Engineer: The target is the mRNA interferase MqsR from Burkholderiaceae, or possibly one domain of it: MEKRTPHCKLLRIKALIETGKVRLTTSAVVGARQLGFTEREALDVVMSLTDLDFHKSMTTYADHTIWQDVYRPFTVHGDVYLKLTVIDGVLIVSFKER

The starting binder is a 124-residue nanobody: QVKLEESGGGSVQTGGSLRLTCAASGRTSSLIAMGWFRQAPGKEREFVSGINLADGRTGYADSVKGRFTISRDNAKNTVDLQMNSLKPEDTAIYYCAASSNDIILSSSRSYDYWGQGTQVTVSS

Backbone model:
Amino acid sequence: MEKRTPHCKLLRIKALIETGKVRLTTSAVVGARQLGFTEREALDVVMSLTDLDFHKSMTTYADHTIWQDVYRPFTVHGDVYLKLTVIDGVLIVSFKER
Amino acid sequence: QVKLEESGGGSVQTGGSLRLTCAASGRTSSLIAMGWFRQAPGKEREFVSGINLADGRTGYADSVKGRFTISRDNAKNTVDLQMNSLKPEDTAIYYCAASSNDIILSSSRSYDYWGQGTQVTVSS
Repeated sequence: MEKRTPHCKLLRIKALIETGKVRLTTSAVVGARQLGFTEREALDVVMSLTDLDFHKSMTTYADHTIWQDVYRPFTVHGDVYLKLTVIDGVLIVSFKER
Repeated sequence: QVKLEESGGGSVQTGGSLRLTCAASGRTSSLIAMGWFRQAPGKEREFVSGINLADGRTGYADSVKGRFTISRDNAKNTVDLQMNSLKPEDTAIYYCAASSNDIILSSSRSYDYWGQGTQVTVSS
């Protein structure tokens, strides 16, 4: 399923990062590093997002109750595709080249 | 310590083209990116296009992809925005901006230096 509005407000997403309730996937750590970002810098990209970077929200293939917010910012290392998922109060960050 | 000056604005009919130029002067060696933003009456300033000055990577707002092209001339410290297939909704004040130290180049918050703006008007 898809929708054109964010499932989770950026204010909440940023608060989860500030309080350390965040995890990058293994592929996000590798993908960010390949683009030239440290893990900290990858989180800084998320902290700098605005609603103008939002692309869509979609459910996971395996569980249609879990929504993922997709953002597509243009960064110093090029266009980035971010998926942001909140599960049990923890932000899960997927990060790759677009 | 960086000064930006836009030129090339003006009036054009729908379907027409304009080329904007931004000239940077001063302590330009610290700049990592330059870009264009625009603001129509009654609307918030929005990202149009940007370029990483080190490697030449470019980015565009979805509304201008395929119609606008950003390019740079490092020898002249200029960045151009070629605007083709112009539409009335492209009518706005266009601002050049430059950044020395930020990550998201599509965000106005990433830009430390701003030009005065140049008017682009597209009539039907």

How does it sit on the target?

Analyst: All the structures and binding outcomes here are computed, and none is measured. Numbering runs sequentially along each chain, without an antibody scheme.

In CDR3, Ile103 makes a backbone hydrogen bond with target Val76, while Leu105 and Ser106 pair with the backbone of target Phe74. From CDR2, Asn52 and Arg57 hydrogen-bond to the same target loop at Val76 and His77. Framework Asp62 forms a salt bridge with target Arg72.

Engineer: Binder Asp55 grazes target Val76, and Ile103 rests on target Val45. Do D55N and I103T together make the binder stick better?

Analyst: No, predicted binding is worse. The mutant has no reliable pose, so its contacts are unknown. Threonine may offer too little nonpolar surface, but the effects of the two replacements can't be separated.

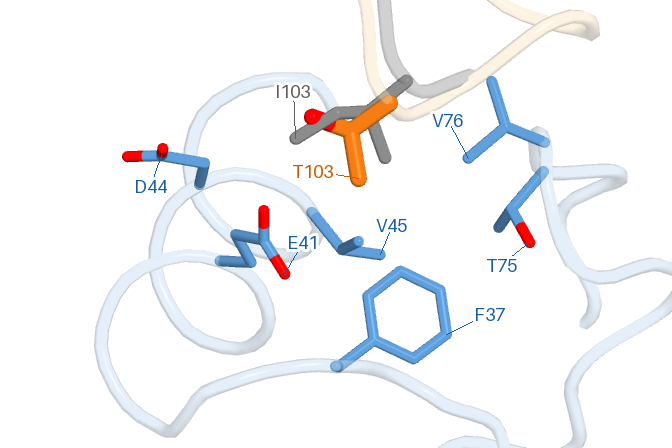
I103T near target Val45 and Val76, with the old side chain gray, the new one orange and target residues blue. In every panel, a dashed line is a polar contact in that particular model; the description keeps to bonds found in a majority of the models.

Engineer: Would ordering I103L alone, at that same contact with target Val45, give me a better binder?

Analyst: No, an equivalent one is predicted. Leucine keeps the backbone bond and the Val45 contact, and also reaches target Glu41. The two similarly sized hydrophobic side chains seem interchangeable here. The start remains the reference, meaning the best design so far, on which each mutant is built.

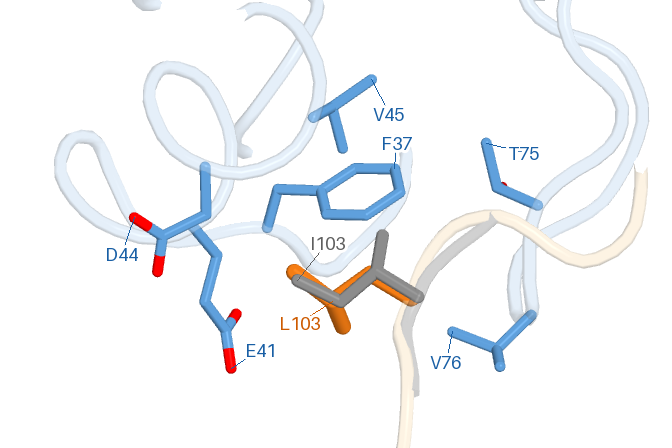
I103L beside target Glu41, Val45 and Val76.

Engineer: Binder Arg57 lies against target His77, and Ser106 hydrogen-bonds to target Asp53 and Phe74. Say what R57W with S106K does to the interaction.

Analyst: It loosens the predicted interaction, and no dependable pose emerges. Both replacements put larger side chains at hydrogen-bonding positions, so either could be responsible.

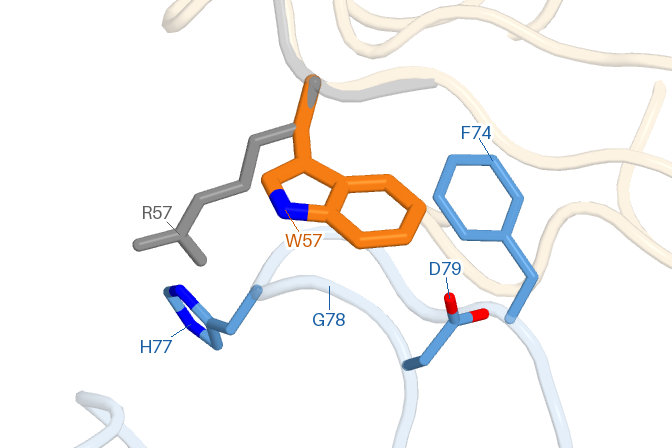
R57W, overlaid on the earlier design's pose, near target Phe74 and His77.

Engineer: Binder Gly59 only brushes target Phe74. Is G59R better, worse or the same as the reference?

Analyst: Worse, by prediction. The mutant's placement is uncertain, but a long, charged arginine may not fit where there was no side chain.

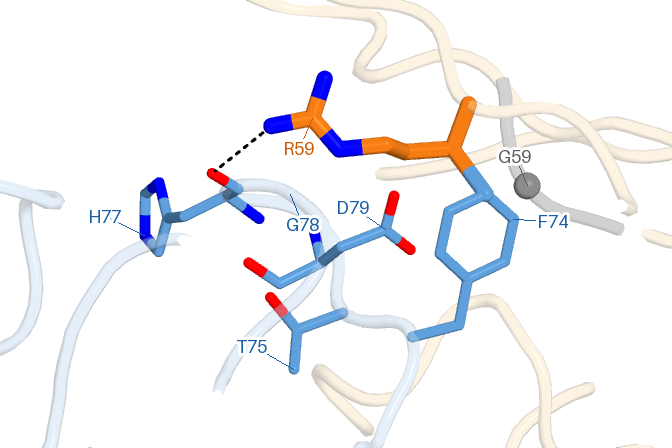
G59R near target Phe74, Thr75 and His77.

Engineer: Binder Ile104 nestles among target Val45, Ser48, Leu49 and Pro73. Does I104T strengthen the hold?

Analyst: Yes, modelled binding is stronger, and this becomes the reference. Threonine gives up several nonpolar contacts but hydrogen-bonds to target Ser48. Binder Ser107 also gains a bond to that serine's backbone, and Ile103 settles against target Val76. A small hydroxyl-bearing residue probably suits the polar Ser48 better.

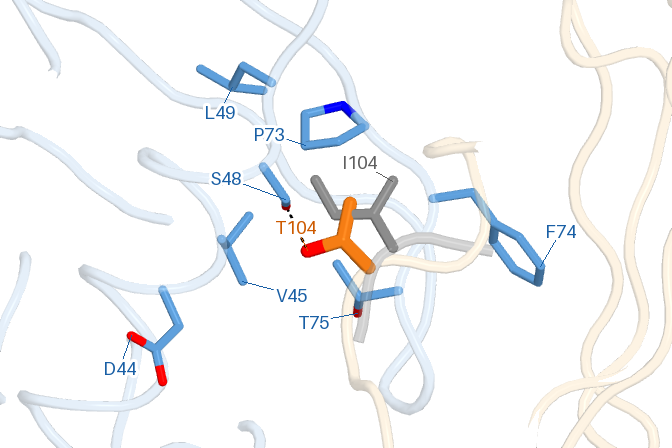
I104T among target Val45, Ser48, Leu49 and Pro73.

Engineer: Binder Ile32 skims target Val76, while Leu105 lies along target Phe74, Thr75 and Val76. Rate I32F plus L105I for binding.

Analyst: Harmful, most likely, with no trustworthy pose predicted. Isoleucine branches next to the backbone and might disturb the pairing with target Phe74, though the added bulk of binder Phe32 could also matter.

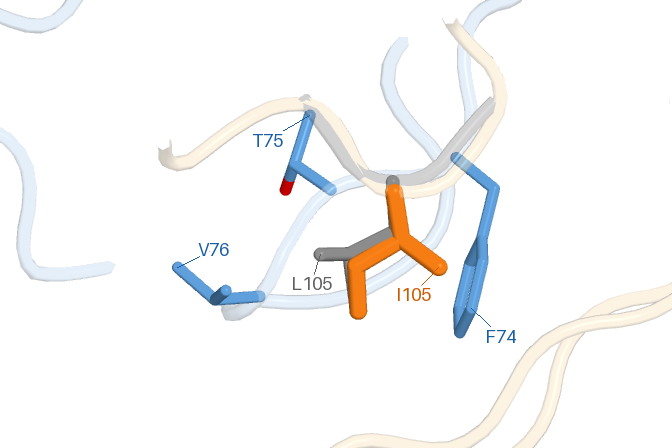
L105I beside target Phe74, Thr75 and Val76.

Engineer: Binder Thr104 now hydrogen-bonds to target Ser48. Does T104K make the binder stick better?

Analyst: No, predicted binding is far worse, and the pose is unresolved. Lysine probably can't reproduce the short hydroxyl bond, and it brings a charge into close quarters.

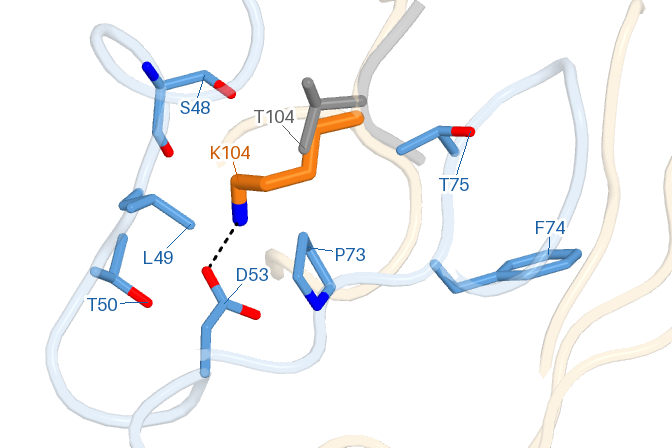
T104K near target Ser48, Asp53 and Pro73.

Engineer: Take T104D at that Ser48 contact, together with T58I, where binder Thr58 just reaches target Phe74. Would ordering that give me a better binder?

Analyst: No, a far worse one is expected, with no reliable structure to inspect. Partly burying aspartate's charge may be costly, as suspected for lysine, but T58I could contribute.

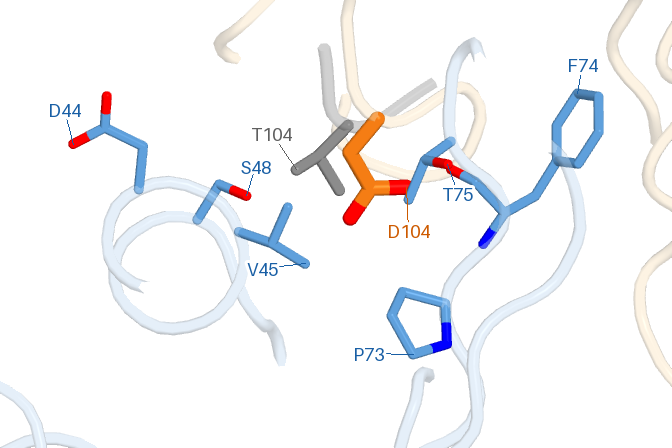
T104D, overlaid on the earlier design's pose, near target Asp44, Val45 and Ser48.

Engineer: Binder Asp102 has only a glancing contact with target Val76. What does D102K do to the interaction?

Analyst: It tightens the computed interaction and joins I104T in the reference. Lysine touches Val76 just as lightly, so the contacts don't explain the gain. A longer-range effect of reversing the charge is possible.

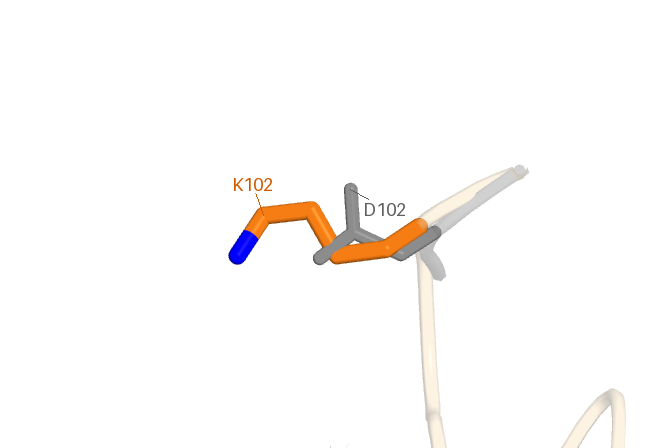
D102K, with no target residue near enough to be drawn.

Engineer: Binder Ile103 now meets target Phe37, Glu41, Val45 and Val76, and Ser106 still bonds to target Asp53 and Phe74. Is I103L with S106G better, worse or the same?

Analyst: Far worse in the prediction. Leucine keeps its backbone bond but loses packing against Phe37 and Val76. Glycine loses all of serine's hydrogen bonds, while binder Thr104 picks up target Val45. I suspect the glycine, since I103L was neutral earlier, but this pair doesn't isolate it.

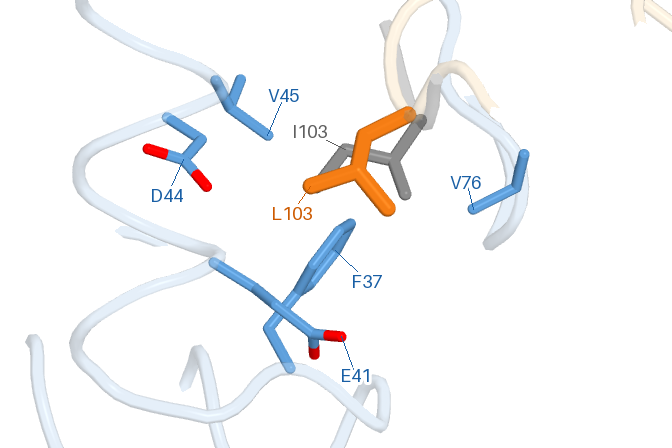
I103L among target Phe37, Glu41, Val45 and Val76.

Engineer: Binder Leu105 spans target Phe74 to Val76. Does L105W strengthen the hold?

Analyst: No, predicted binding gets far weaker, and the mutant can't be placed with confidence. Tryptophan's rings may be too large to let the two backbones pair.

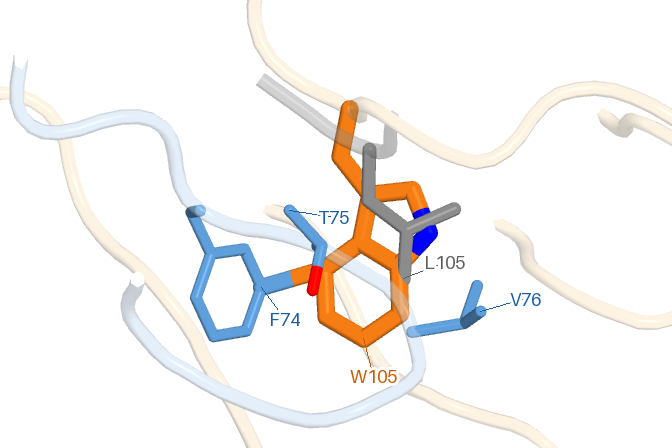
L105W beside target Phe74, Thr75 and Val76.

Engineer: Rate S106T, which keeps a hydroxyl where the binder's serine bonds to target Asp53 and Phe74.

Analyst: Very harmful, the prediction suggests. Yet threonine retains the hydrogen bonds and adds contact with target Pro73, so the contacts don't account for it. The extra methyl might strain a tight fit.

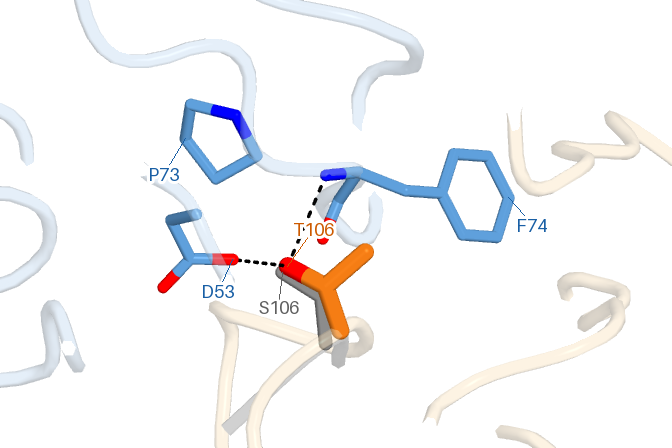
S106T beside target Asp53, Pro73 and Phe74.

Engineer: Binder Ser99 has no lasting target contact, and Ile103 sits against target Phe37, Glu41, Val45 and Val76. Do S99L and I103L make the binder stick better?

Analyst: Yes, predicted binding improves, and both enter the reference. Leu99 makes no consistent contact either, and Leu103 keeps its partners except Val45. Target Phe74 gains contact with binder Arg57 and loses it with binder Phe47. A subtle reshaping of CDR3 is plausible, but neither replacement can be credited alone.

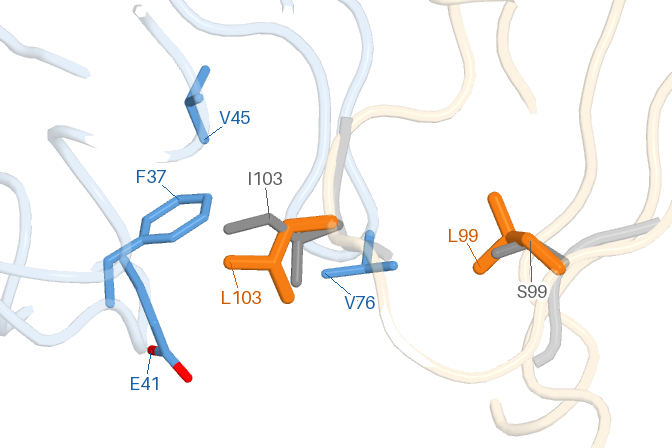
I103L and S99L, shown with target Phe37, Glu41, Val45 and Val76.

Engineer: Neither Ser108 nor Ser110 of the binder touches the target consistently. Would ordering S108P with S110N give me a better binder?

Analyst: Yes, a better one is predicted, and both are carried forward. Asn110 hydrogen-bonds to target Ser48, Pro108 brushes target Thr50, and binder Phe47 returns to target Phe74. Asparagine's longer reach may help, and proline may stiffen the loop, though their shares are unknown.

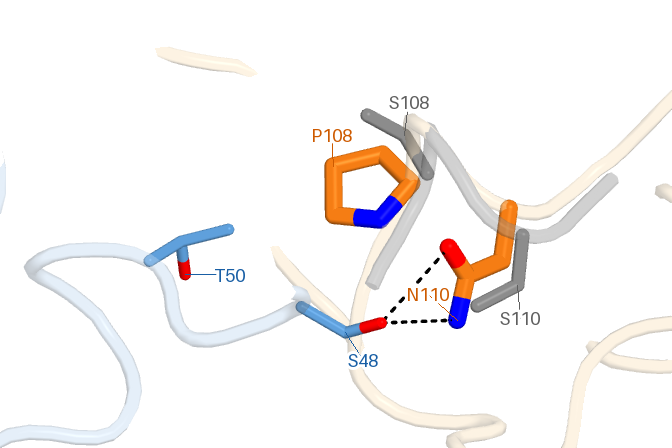
S110N and S108P near target Ser48 and Thr50.

Engineer: Say what S106G alone does, replacing the binder serine that bonds to target Asp53 and Phe74.

Analyst: It greatly loosens the modelled interaction. Glycine hardly reaches Phe74, and binder Ser107 and Asn110 also lose their bonds to target Ser48, although Thr104 gains target Val45. Serine appears to hold the neighbouring stretch of CDR3 in place.

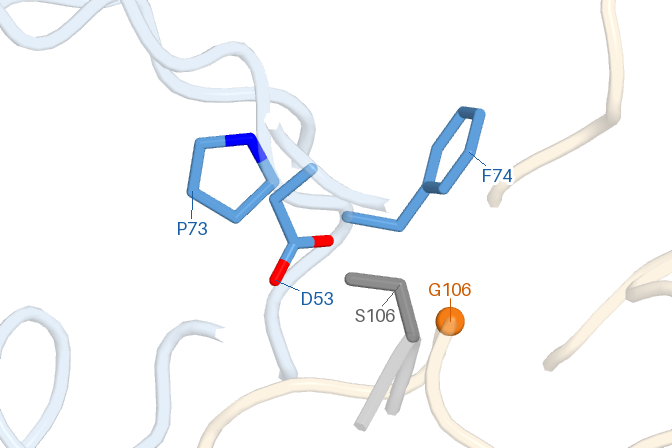
S106G beside target Asp53, Pro73 and Phe74.

Engineer: Binder Thr58 lightly touches target Phe74. Is T58A better, worse or the same as the reference?

Analyst: About the same, as computed, so Thr58 stays. Alanine makes the same faint contact, suggesting that threonine's hydroxyl contributes little here.

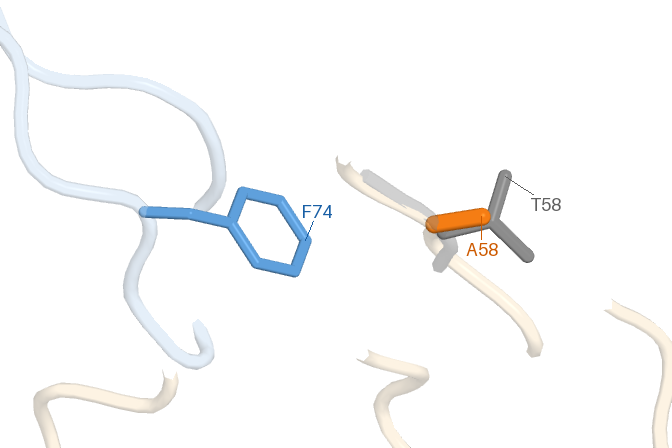
T58A near target Phe74.

Engineer: Binder Arg57 leans on target His77. Does R57W by itself strengthen the hold?

Analyst: No, binding is predicted to be much weaker. Tryptophan leaves His77 for target Phe74, Gly78 and Asp79, so touching more residues is no guarantee. A flexible, positive arginine may suit this loop, with its acidic Asp79, better than a rigid ring does.

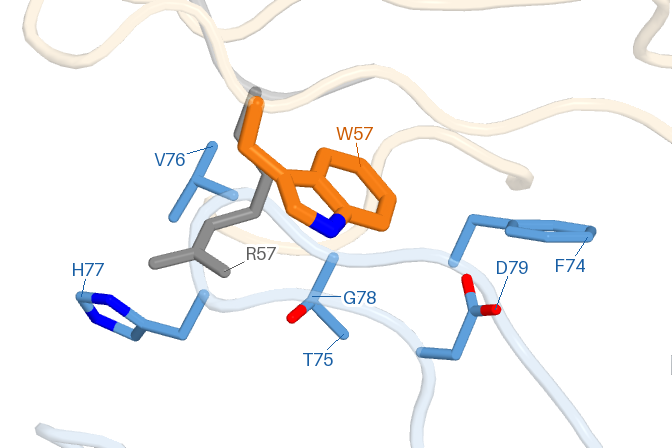
R57W beside target Phe74, His77, Gly78 and Asp79.

Engineer: Binder Ser100 has no regular target partner, whereas Ser106 has Asp53 and Phe74. Rate S100L with S106G.

Analyst: Most likely very harmful to predicted binding. Leu100 finds no partner, Gly106 only skims target Leu52 and Phe74, and binder Ser107 lets go of target Ser48. New contacts from binder Leu103 and Thr104 don't compensate. The result resembles S106G alone, so it says little about S100L.

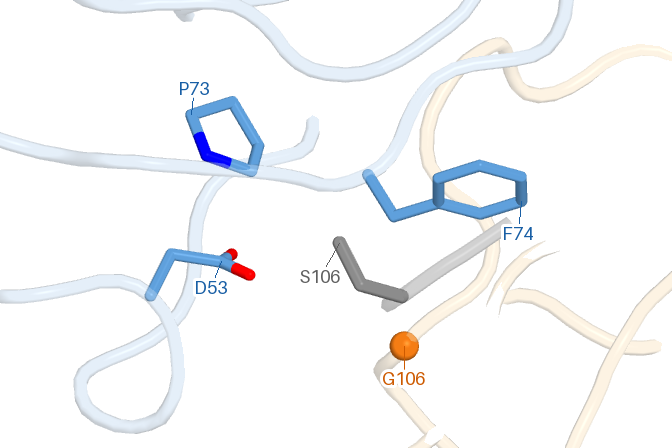
S106G near target Asp53, Pro73 and Phe74.

Engineer: Binder Asp55 sits at the edge of target Val76. Does D55G make the binder stick better?

Analyst: No, predicted binding stays roughly where it was, and the reference is unchanged. Glycine loses that marginal contact, which apparently matters little.

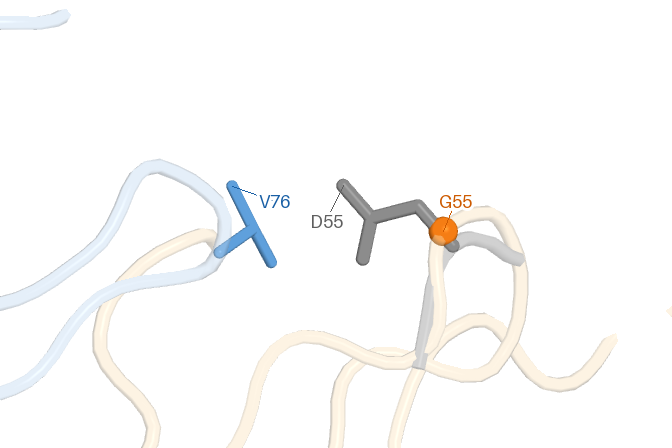
D55G near target Val76.

Engineer: Which design comes out best overall?

Analyst: The one carrying S99L, D102K, I103L, I104T, S108P and S110N: QVKLEESGGGSVQTGGSLRLTCAASGRTSSLIAMGWFRQAPGKEREFVSGINLADGRTGYADSVKGRFTISRDNAKNTVDLQMNSLKPEDTAIYYCAALSNKLTLSSPRNYDYWGQGTQVTVSS

It is predicted to bind far better than the start, with moderate confidence in the modelled interface.

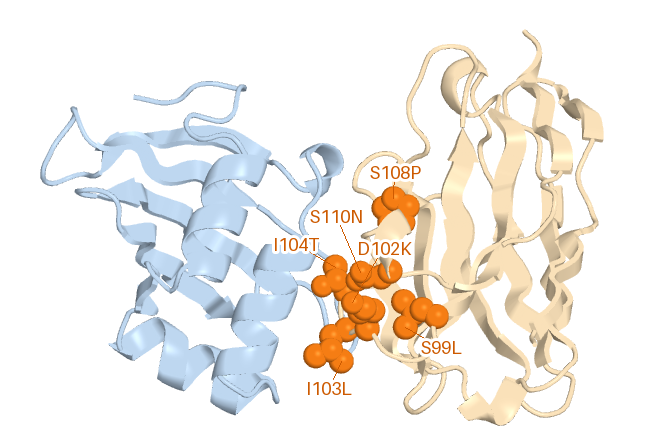
The whole final complex, with the target pale blue, the binder pale orange and side chains that differ from the start as orange spheres.

Engineer: What does this target want from a binder?

Analyst: The predictions favor a CDR3 that pairs backbone to backbone with target Phe74 and Val76, through binder positions 103, 105 and 106. Position 103 takes isoleucine or leucine against the target patch around Phe37, Glu41 and Val76. Position 105 favors leucine over bulky tryptophan. Position 106 favors serine, bonded to target Asp53, and even glycine or threonine fares far worse.

Around target Ser48, they favor neutral hydrogen-bonding side chains: binder Thr104, Ser107 and Asn110, the last assessed only alongside Pro108. Lysine is preferred to aspartate at binder position 102, for reasons the contacts don't reveal. Outside CDR3, the best design keeps Arg57 on target His77, Asn52 bonded to target Val76, Phe47 against target Phe74, and Asp62 paired with target Arg72 and Arg98.

On the binder, the predictions argue against lysine, and perhaps any charge, at 104, tryptophan at 57 or 105, arginine at 59, and replacing Ser106. Trimming the peripheral side chains at 55 or 58 is tolerated but brings no expected gain.